A loop tyrosine, flanked by a glutamate and an aspartate, marked the binding site on the target, an AAA family ATPase from Cylindrospermopsis raciborskii. It lay just beyond a strand with which a 91-residue minibinder paired. All structures and effects on binding described here were computed predictions, and none was measured.

Target sequence: IESLKPLKEIFEGNEKLFEGLYIHDKWDWSRKFPVIKIDFADGVLKNREELDRRILDLLRKNAERLGVSYESNDIPGKFGTLIGEAVAKYGTRAVVLVDEYDKPILDNIDNPNIAAEMREGLKNLYSV

Starting binder: MKKLKKSKLIIFPMEVAEEVEEILAEIFGMAEEIRKAIDEAVKNRGGAEDIVFMLGRDGSIKAAPYRPGDRKSFNMIDEYIEREVERRRRQ

Computed backbone of the complex, before any changes:
Amino acid sequence: IESLKPLKEIFEGNEKLFEGLYIHDKWDWSRKFPVIKIDFADGVLKNREELDRRILDLLRKNAERLGVSYESNDIPGKFGTLIGEAVAKYGTRAVVLVDEYDKPILDNIDNPNIAAEMREGLKNLYSV
Amino acid sequence: MKKLKKSKLIIFPMEVAEEVEEILAEIFGMAEEIRKAIDEAVKNRGGAEDIVFMLGRDGSIKAAPYRPGDRKSFNMIDEYIEREVERRRRQ
Repeated sequence: IESLKPLKEIFEGNEKLFEGLYIHDKWDWSRKFPVIKIDFADGVLKNREELDRRILDLLRKNAERLGVSYESNDIPGKFGTLIGEAVAKYGTRAVVLVDEYDKPILDNIDNPNIAAEMREGLKNLYSV
Repeated sequence: MKKLKKSKLIIFPMEVAEEVEEILAEIFGMAEEIRKAIDEAVKNRGGAEDIVFMLGRDGSIKAAPYRPGDRKSFNMIDEYIEREVERRRRQ
């Protein structure tokens, strides 16, 4: 099992999904945390424009799911606002889950210029 | 092992580190390695309110205190990514 989805459900406090499983007795289900999940597993991003578009789409989907605003001028600002609004709405610290966090770089490893651009784009995300 | 693992990066609150340790061990295995990494990050927290946990494609594990916007926290993530880039280029 290599999916982060079970972890997301645990942090969000969805106890019913884990009834009868070992983990059910290992988590305090009264603790609920807003979760921002970012998944780079699907497809191959070919350039920085595609990466940025995917990130914006992922941020939008998380904001819609959490019911919060994320308005800002750029990706670092949007991500920071998303986190801040989630914390404010839920009253707890946020959890961030990233699946395949290095894939956009590795998929372009044979083109050093593109790989470097992908690395710069991901810094906008992981520096927040 | 010939199967490629998907890399994972997880940032979570320090206050639930013990419980998360058990959950990660159940999901990914490698309980001793995970416990050691998370216990060290908790020991070295230095006022940090979060932990970053990273699982590399080779099964390697890294955990450290995480502070948003902190250069040390970001540099650790960047170094771990660079390690995997270097490993891939040697293939």

The binder's first strand formed backbone hydrogen bonds with target Val96 and Val98, next to that tyrosine, Tyr101. Its first helix covered target Ile10, Phe11 and Trp27, while its third helix met Leu106, Ile109 and Arg119. Each candidate was made from, and compared with, the best design so far, termed the parent sequence.

## Candidate 1

Binder Glu26 to Asp was combined with Arg57 to Glu. Glu26, in the first helix, had rested on target Tyr22 and Ile23; the loop residue Arg57 had formed salt bridges with target Glu100 and Asp102 and touched Leu106. Under these mutations, predicted affinity hardly moved, and the parent sequence was kept. Both new residues only grazed the target. A new salt bridge from binder Lys5 to target Glu2 may have helped offset those lost.

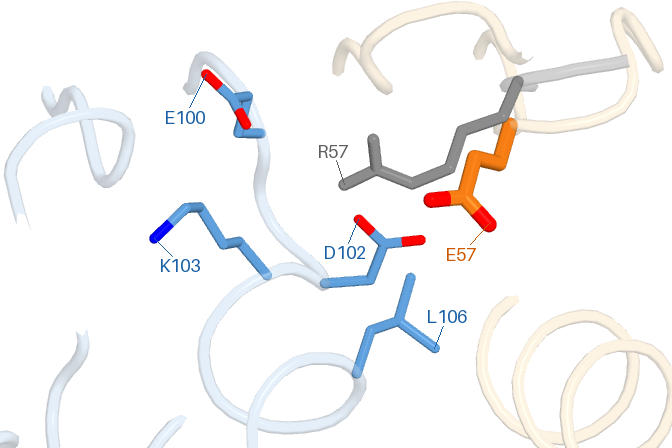
Binder Arg57 to Glu near target Glu100, Asp102 and Leu106, with the old side chain gray, the new one orange and target residues blue. In every panel, a dashed line is a polar contact in that particular model; some don't hold up in repeat predictions, and the text doesn't count them.

## Candidate 2

Binder Glu26 to Ser altered only the residue lying against target Tyr22 and Ile23. It was predicted to be neutral for binding and was not retained. Serine scarcely reached either residue, suggesting that this contact contributed little.

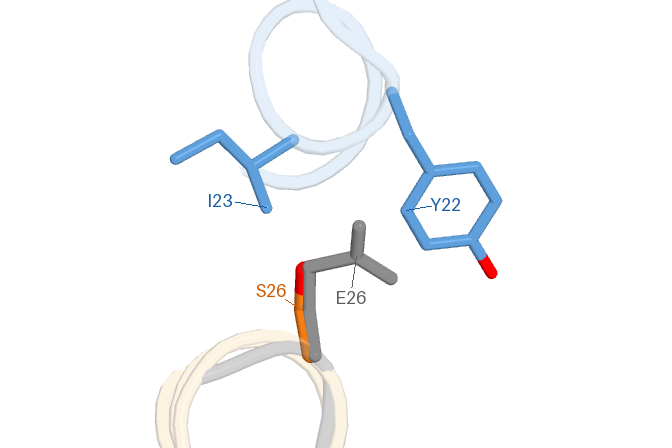
Binder Glu26 to Ser beside target Tyr22 and Ile23.

## Candidate 3

Binder Ile23 to Phe changed a first-helix contact with target Ile10 and Trp27, and Glu82 to Tyr replaced a third-helix salt bridge partner of target Arg119. Calculations indicated that the pair was neutral toward complex formation, so the parent sequence stood. Phenylalanine left Trp27 but covered target Pro6, Leu7, Ile10 and Ile23, while tyrosine lay against Arg119. Broader nonpolar contact may have balanced the lost charge pairing.

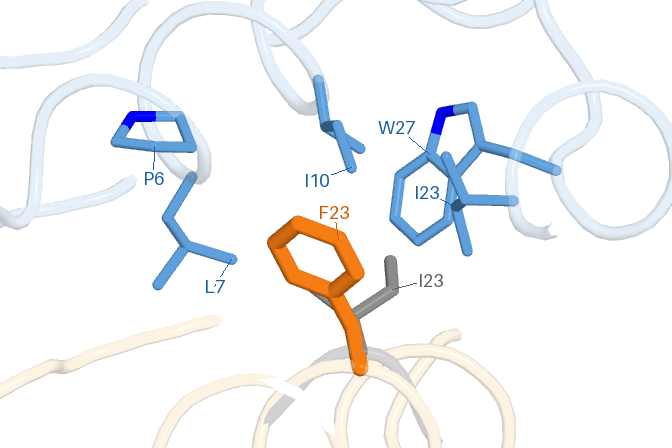
Binder Ile23 to Phe among target Pro6, Leu7, Ile10, Ile23 and Trp27.

## Candidate 4

Binder Glu21 to Lys, in the first helix, and Met30 to Asn, in a loop, involved residues without stable target contacts. Predicted binding tied with that of the parent sequence, which was kept. Neither replacement engaged the target, which probably explained the indifference.

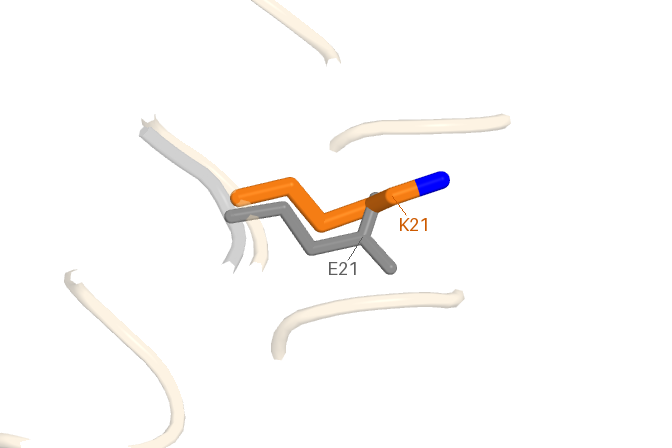
Binder Glu21 to Lys, with no target residue near enough to draw.

## Candidate 5

Binder Ile23 to Ala shortened the side chain on target Ile10 and Trp27, and Tyr80 to Val replaced a third-helix residue that grazed target Tyr101. Modelled affinity stayed level, and neither mutation was adopted. Alanine touched only target Ile23, and valine remained marginal. New contacts from binder Glu22 to target Tyr22 and Lys26 may have compensated.

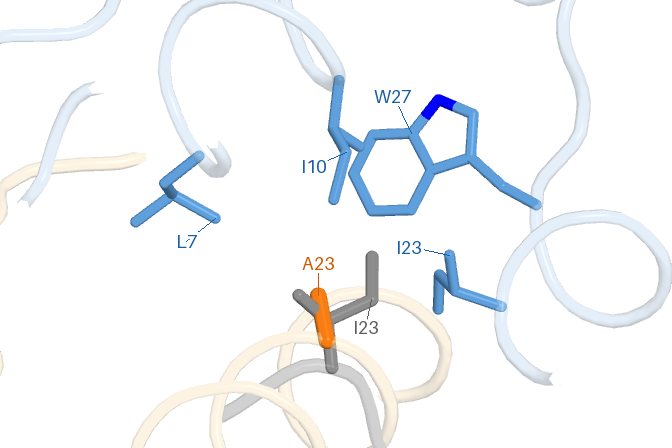
Binder Ile23 to Ala among target Leu7, Ile10, Ile23 and Trp27.

## Candidate 6

Binder Ser7 to Lys accompanied Val85 to Met. Ser7, just before the first strand, had hydrogen-bonded to target Glu100, Tyr101 and Asp102; Val85, in the third helix, had touched target Ile109. The pair was predicted to be detrimental to binding and was discarded. Lysine kept the backbone pairing with Glu100 and added a salt bridge, but lost the other hydrogen bonds, while methionine additionally reached target Ile105. A small hydroxyl group may have suited this acidic loop better than a long cation, although neither mutation was tested alone.

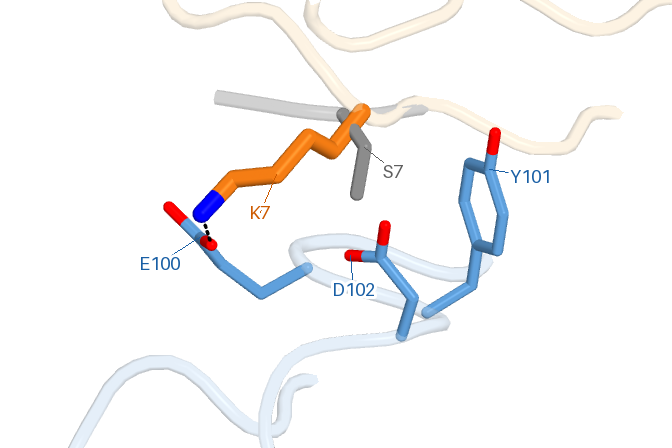
Binder Ser7 to Lys beside target Glu100, Tyr101 and Asp102.

## Candidate 7

Binder Val16 to Ala trimmed a loop residue nestled against target Trp27, Arg31 and Phe33, and Glu22 to Asp shortened a helical residue skimming target Lys26. Calculations showed no clear effect on complex formation, leaving the parent sequence in place. Alanine lost most of the packing and aspartate stayed peripheral; the contacts did not explain this tolerance.

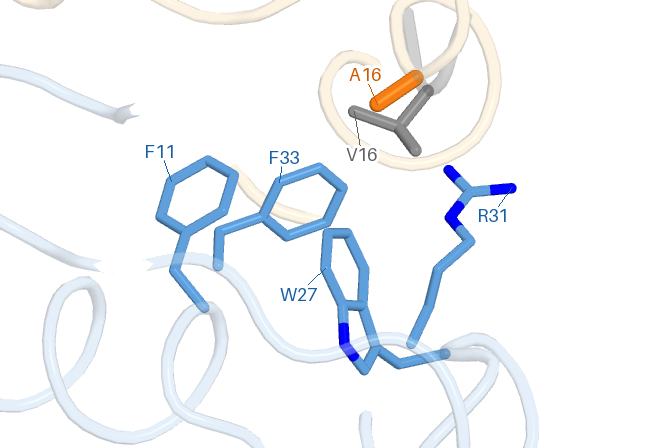
Binder Val16 to Ala near target Phe11, Trp27, Arg31 and Phe33.

## Candidate 8

Binder Glu19 to Asp shortened a first-helix residue that lay on target Trp27 and formed a salt bridge with Arg31. The predicted result was a tie, and the parent sequence remained. Aspartate preserved both interactions, so the shorter acid apparently sufficed.

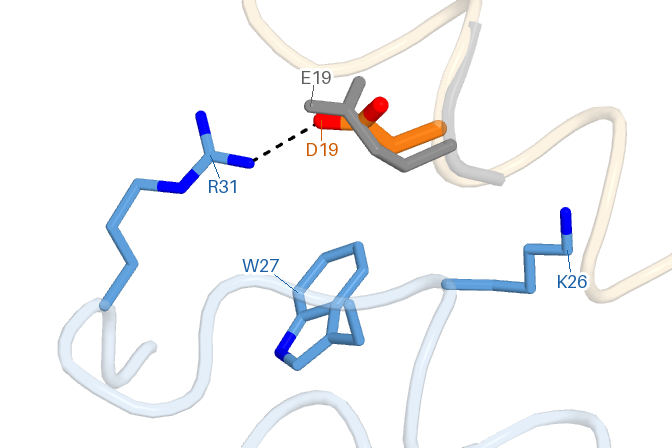
Binder Glu19 to Asp near target Lys26, Trp27 and Arg31.

## Candidate 9

Binder Phe12 to Glu replaced the first-strand ring resting on target Phe11, and Ile77 to Val shortened a third-helix contact with target Tyr126. Predicted affinity fell sharply, and the candidate was rejected. No reliable binding arrangement emerged. Placing a charge against a nonpolar surface was a plausible cause, although the pair could not be separated here.

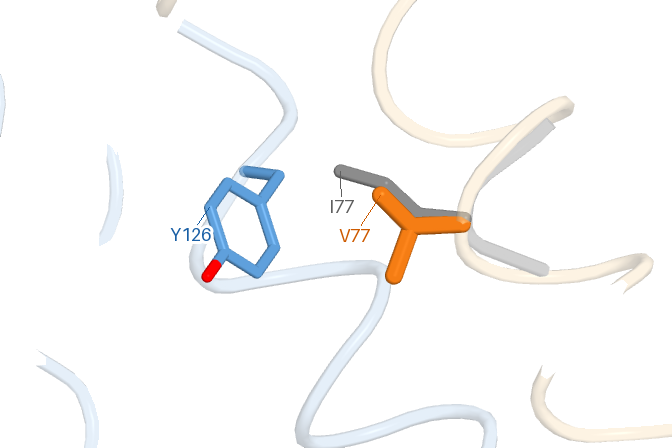
Binder Ile77 to Val beside target Tyr126.

## Candidate 10

Binder Ile27 to Phe, in the first helix, was paired with Leu55 to Phe, in the second strand. Ile27 had lightly touched target Ile1 and Leu7, and Leu55 had grazed target Tyr101. The pair was expected to be neutral for binding and was not carried forward. Phe27 settled on target Pro6, Leu7 and Ile10, while Phe55 remained marginal. As in candidate 3, more aromatic bulk on this patch seemed to offer little.

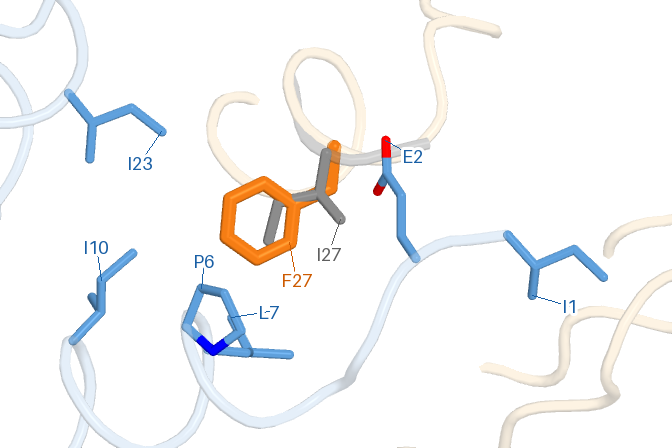
Binder Ile27 to Phe near target Ile1, Pro6, Leu7 and Ile10.

## Candidate 11

Binder Pro68 to Leu changed a loop residue that only just reached target Val128. Calculations indicated that it favored complex formation, and this candidate became the parent sequence. Leucine packed against target Ile83 and Val128, although third-helix contacts with target Tyr126 and Leu106 were lost. The larger side chain probably buried more nonpolar surface, and removing proline may also have let the loop adjust.

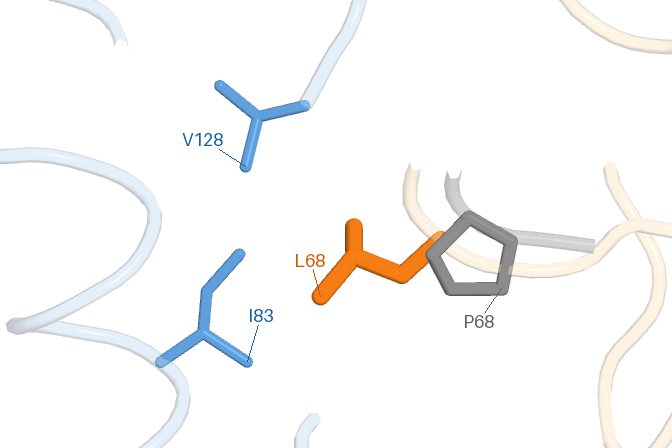
Binder Pro68 to Leu beside target Ile83 and Val128.

## Candidate 12

Binder Val20 to Ala reduced a first-helix residue on target Phe11 and Trp27, and Glu82 to Leu replaced the acid paired with target Arg119. Neither candidate nor parent sequence had a predicted advantage, so the latter stayed. Alanine made only faint contact, and leucine touched Arg119 without a salt bridge. New packing of binder Phe28 on target Leu7 may have made up the difference.

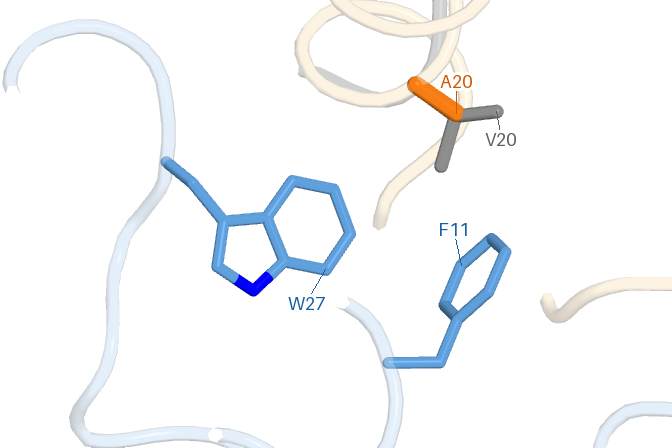
Binder Val20 to Ala beside target Phe11 and Trp27.

## Candidate 13

Binder Leu9 to Lys was combined with Tyr80 to Phe. Leu9, in the first strand, had paired with the backbone of target Val98 and touched both Val98 and Tyr101; Tyr80 by now also rested on Tyr101. Predicted affinity rose, and both mutations entered the parent sequence. Lysine kept the Val98 interactions, left Tyr101 and hydrogen-bonded to the backbone of target Tyr126, while phenylalanine stayed on Tyr101. Elsewhere, binder Leu68 gained target Ala94 and Val96, and binder Phe74 lost its packing. Lysine may have supplied both a nonpolar stem and a polar tip, but the gain could not be assigned to either mutation.

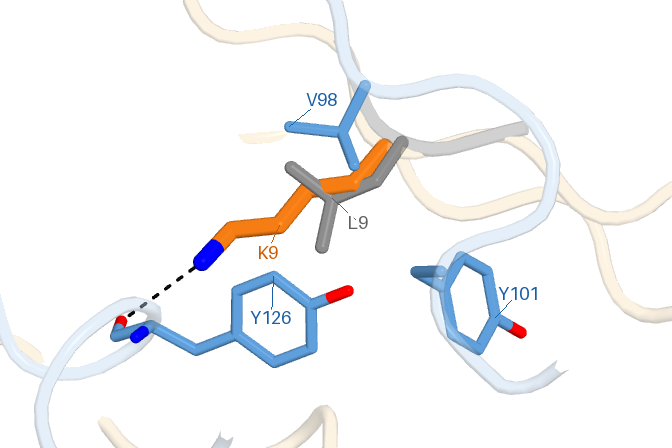
Binder Leu9 to Lys among target Val98, Tyr101 and Tyr126.

## Candidate 14

Binder Leu55 to Asn altered the strand residue grazing target Tyr101, and Arg57 to Leu replaced the partner of target Glu100, Asp102 and Leu106. The pair was predicted to be strongly detrimental to binding and was dropped. The binder could not be placed with confidence. Because candidate 1 had tolerated losing the same salt bridges, their loss alone seemed an insufficient explanation. A polar residue at position 55 may have disturbed the binder's own packing.

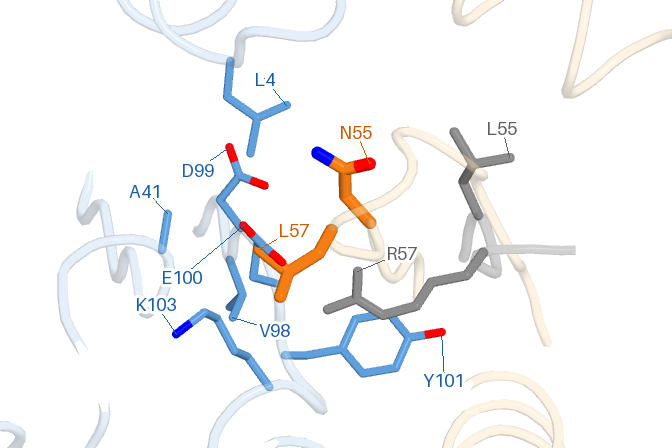
Binder Arg57 to Leu and Leu55 to Asn, laid onto the parent sequence's pose near target Val98, Asp99, Glu100 and Tyr101.

## Candidate 15

Binder Ile11 to Leu changed a first-strand residue that met target Val96 through backbone pairing and packing. Calculations indicated that it disfavored complex formation, and isoleucine was retained. Leucine kept both interactions, but binder Lys9 lost its bond to target Tyr126, and binder Leu68 left target Ala94 and Val96. Beta-branched isoleucine, which suits strands, may have held these neighboring contacts in position.

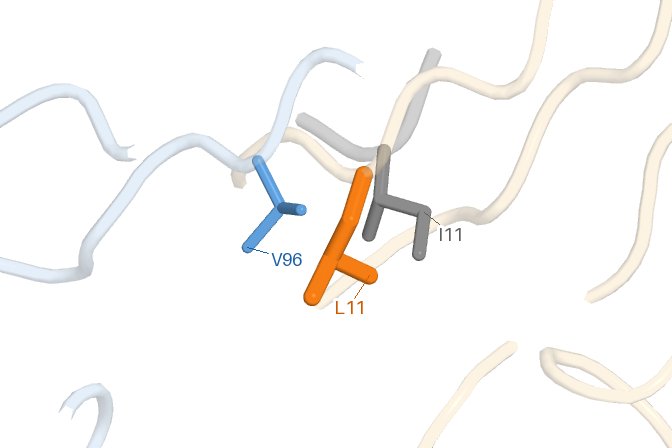
Binder Ile11 to Leu beside target Val96.

## Candidate 16

Binder Phe12 to Ser exchanged the ring on target Phe11 for a small polar group. The predicted advantage lay heavily with the parent sequence, which was kept. As in candidate 9, no dependable complex was obtained. Since serine is uncharged, loss of the large nonpolar ring was the likeliest common cause.

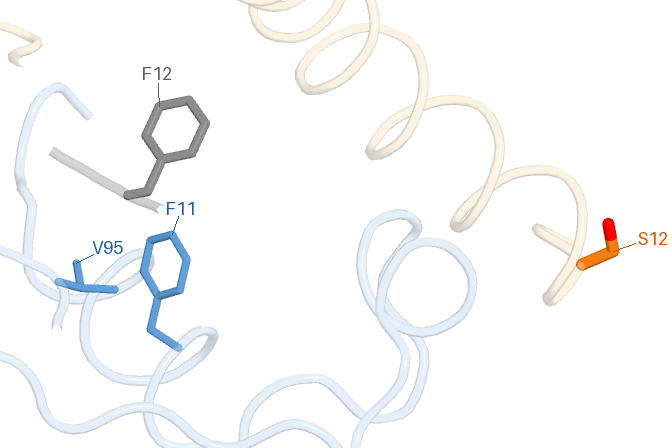
Binder Phe12 to Ser, laid onto the parent sequence's pose near target Phe11 and Val95.

## The resulting design

Candidate 13 was the best design overall, carrying Leu9 to Lys, Pro68 to Leu and Tyr80 to Phe. Its predicted binding was far better than that of the starting binder.

Final binder: MKKLKKSKKIIFPMEVAEEVEEILAEIFGMAEEIRKAIDEAVKNRGGAEDIVFMLGRDGSIKAAPYRLGDRKSFNMIDEFIEREVERRRRQ

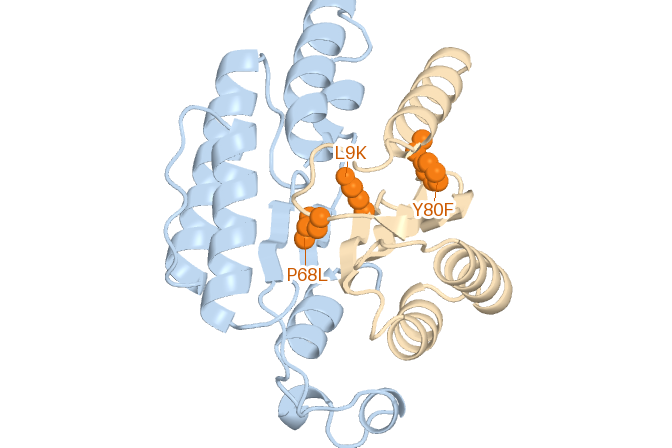
The final complex, with the target pale blue, the binder pale orange and side chains differing from the start as orange spheres.

The predictions favored a binder strand paired with target Val96 and Val98, bearing phenylalanine at position 12 against target Phe11 and isoleucine rather than leucine at 11. They also favored leucine at 68, reaching target Ile83, Ala94 and Val96, and, as a pair, lysine at 9 and phenylalanine at 80. The tested first-helix positions and position 82 accepted varied side chains without predicted gain.

The clearest change to avoid was a polar residue at binder position 12. The predictions also disfavored lysine at 7 with methionine at 85 and, more strongly, asparagine at 55 with leucine at 57. By inference, they supported keeping a small hydrogen-bonding residue at 7, beside the target's Tyr101 loop, and a nonpolar one at 55.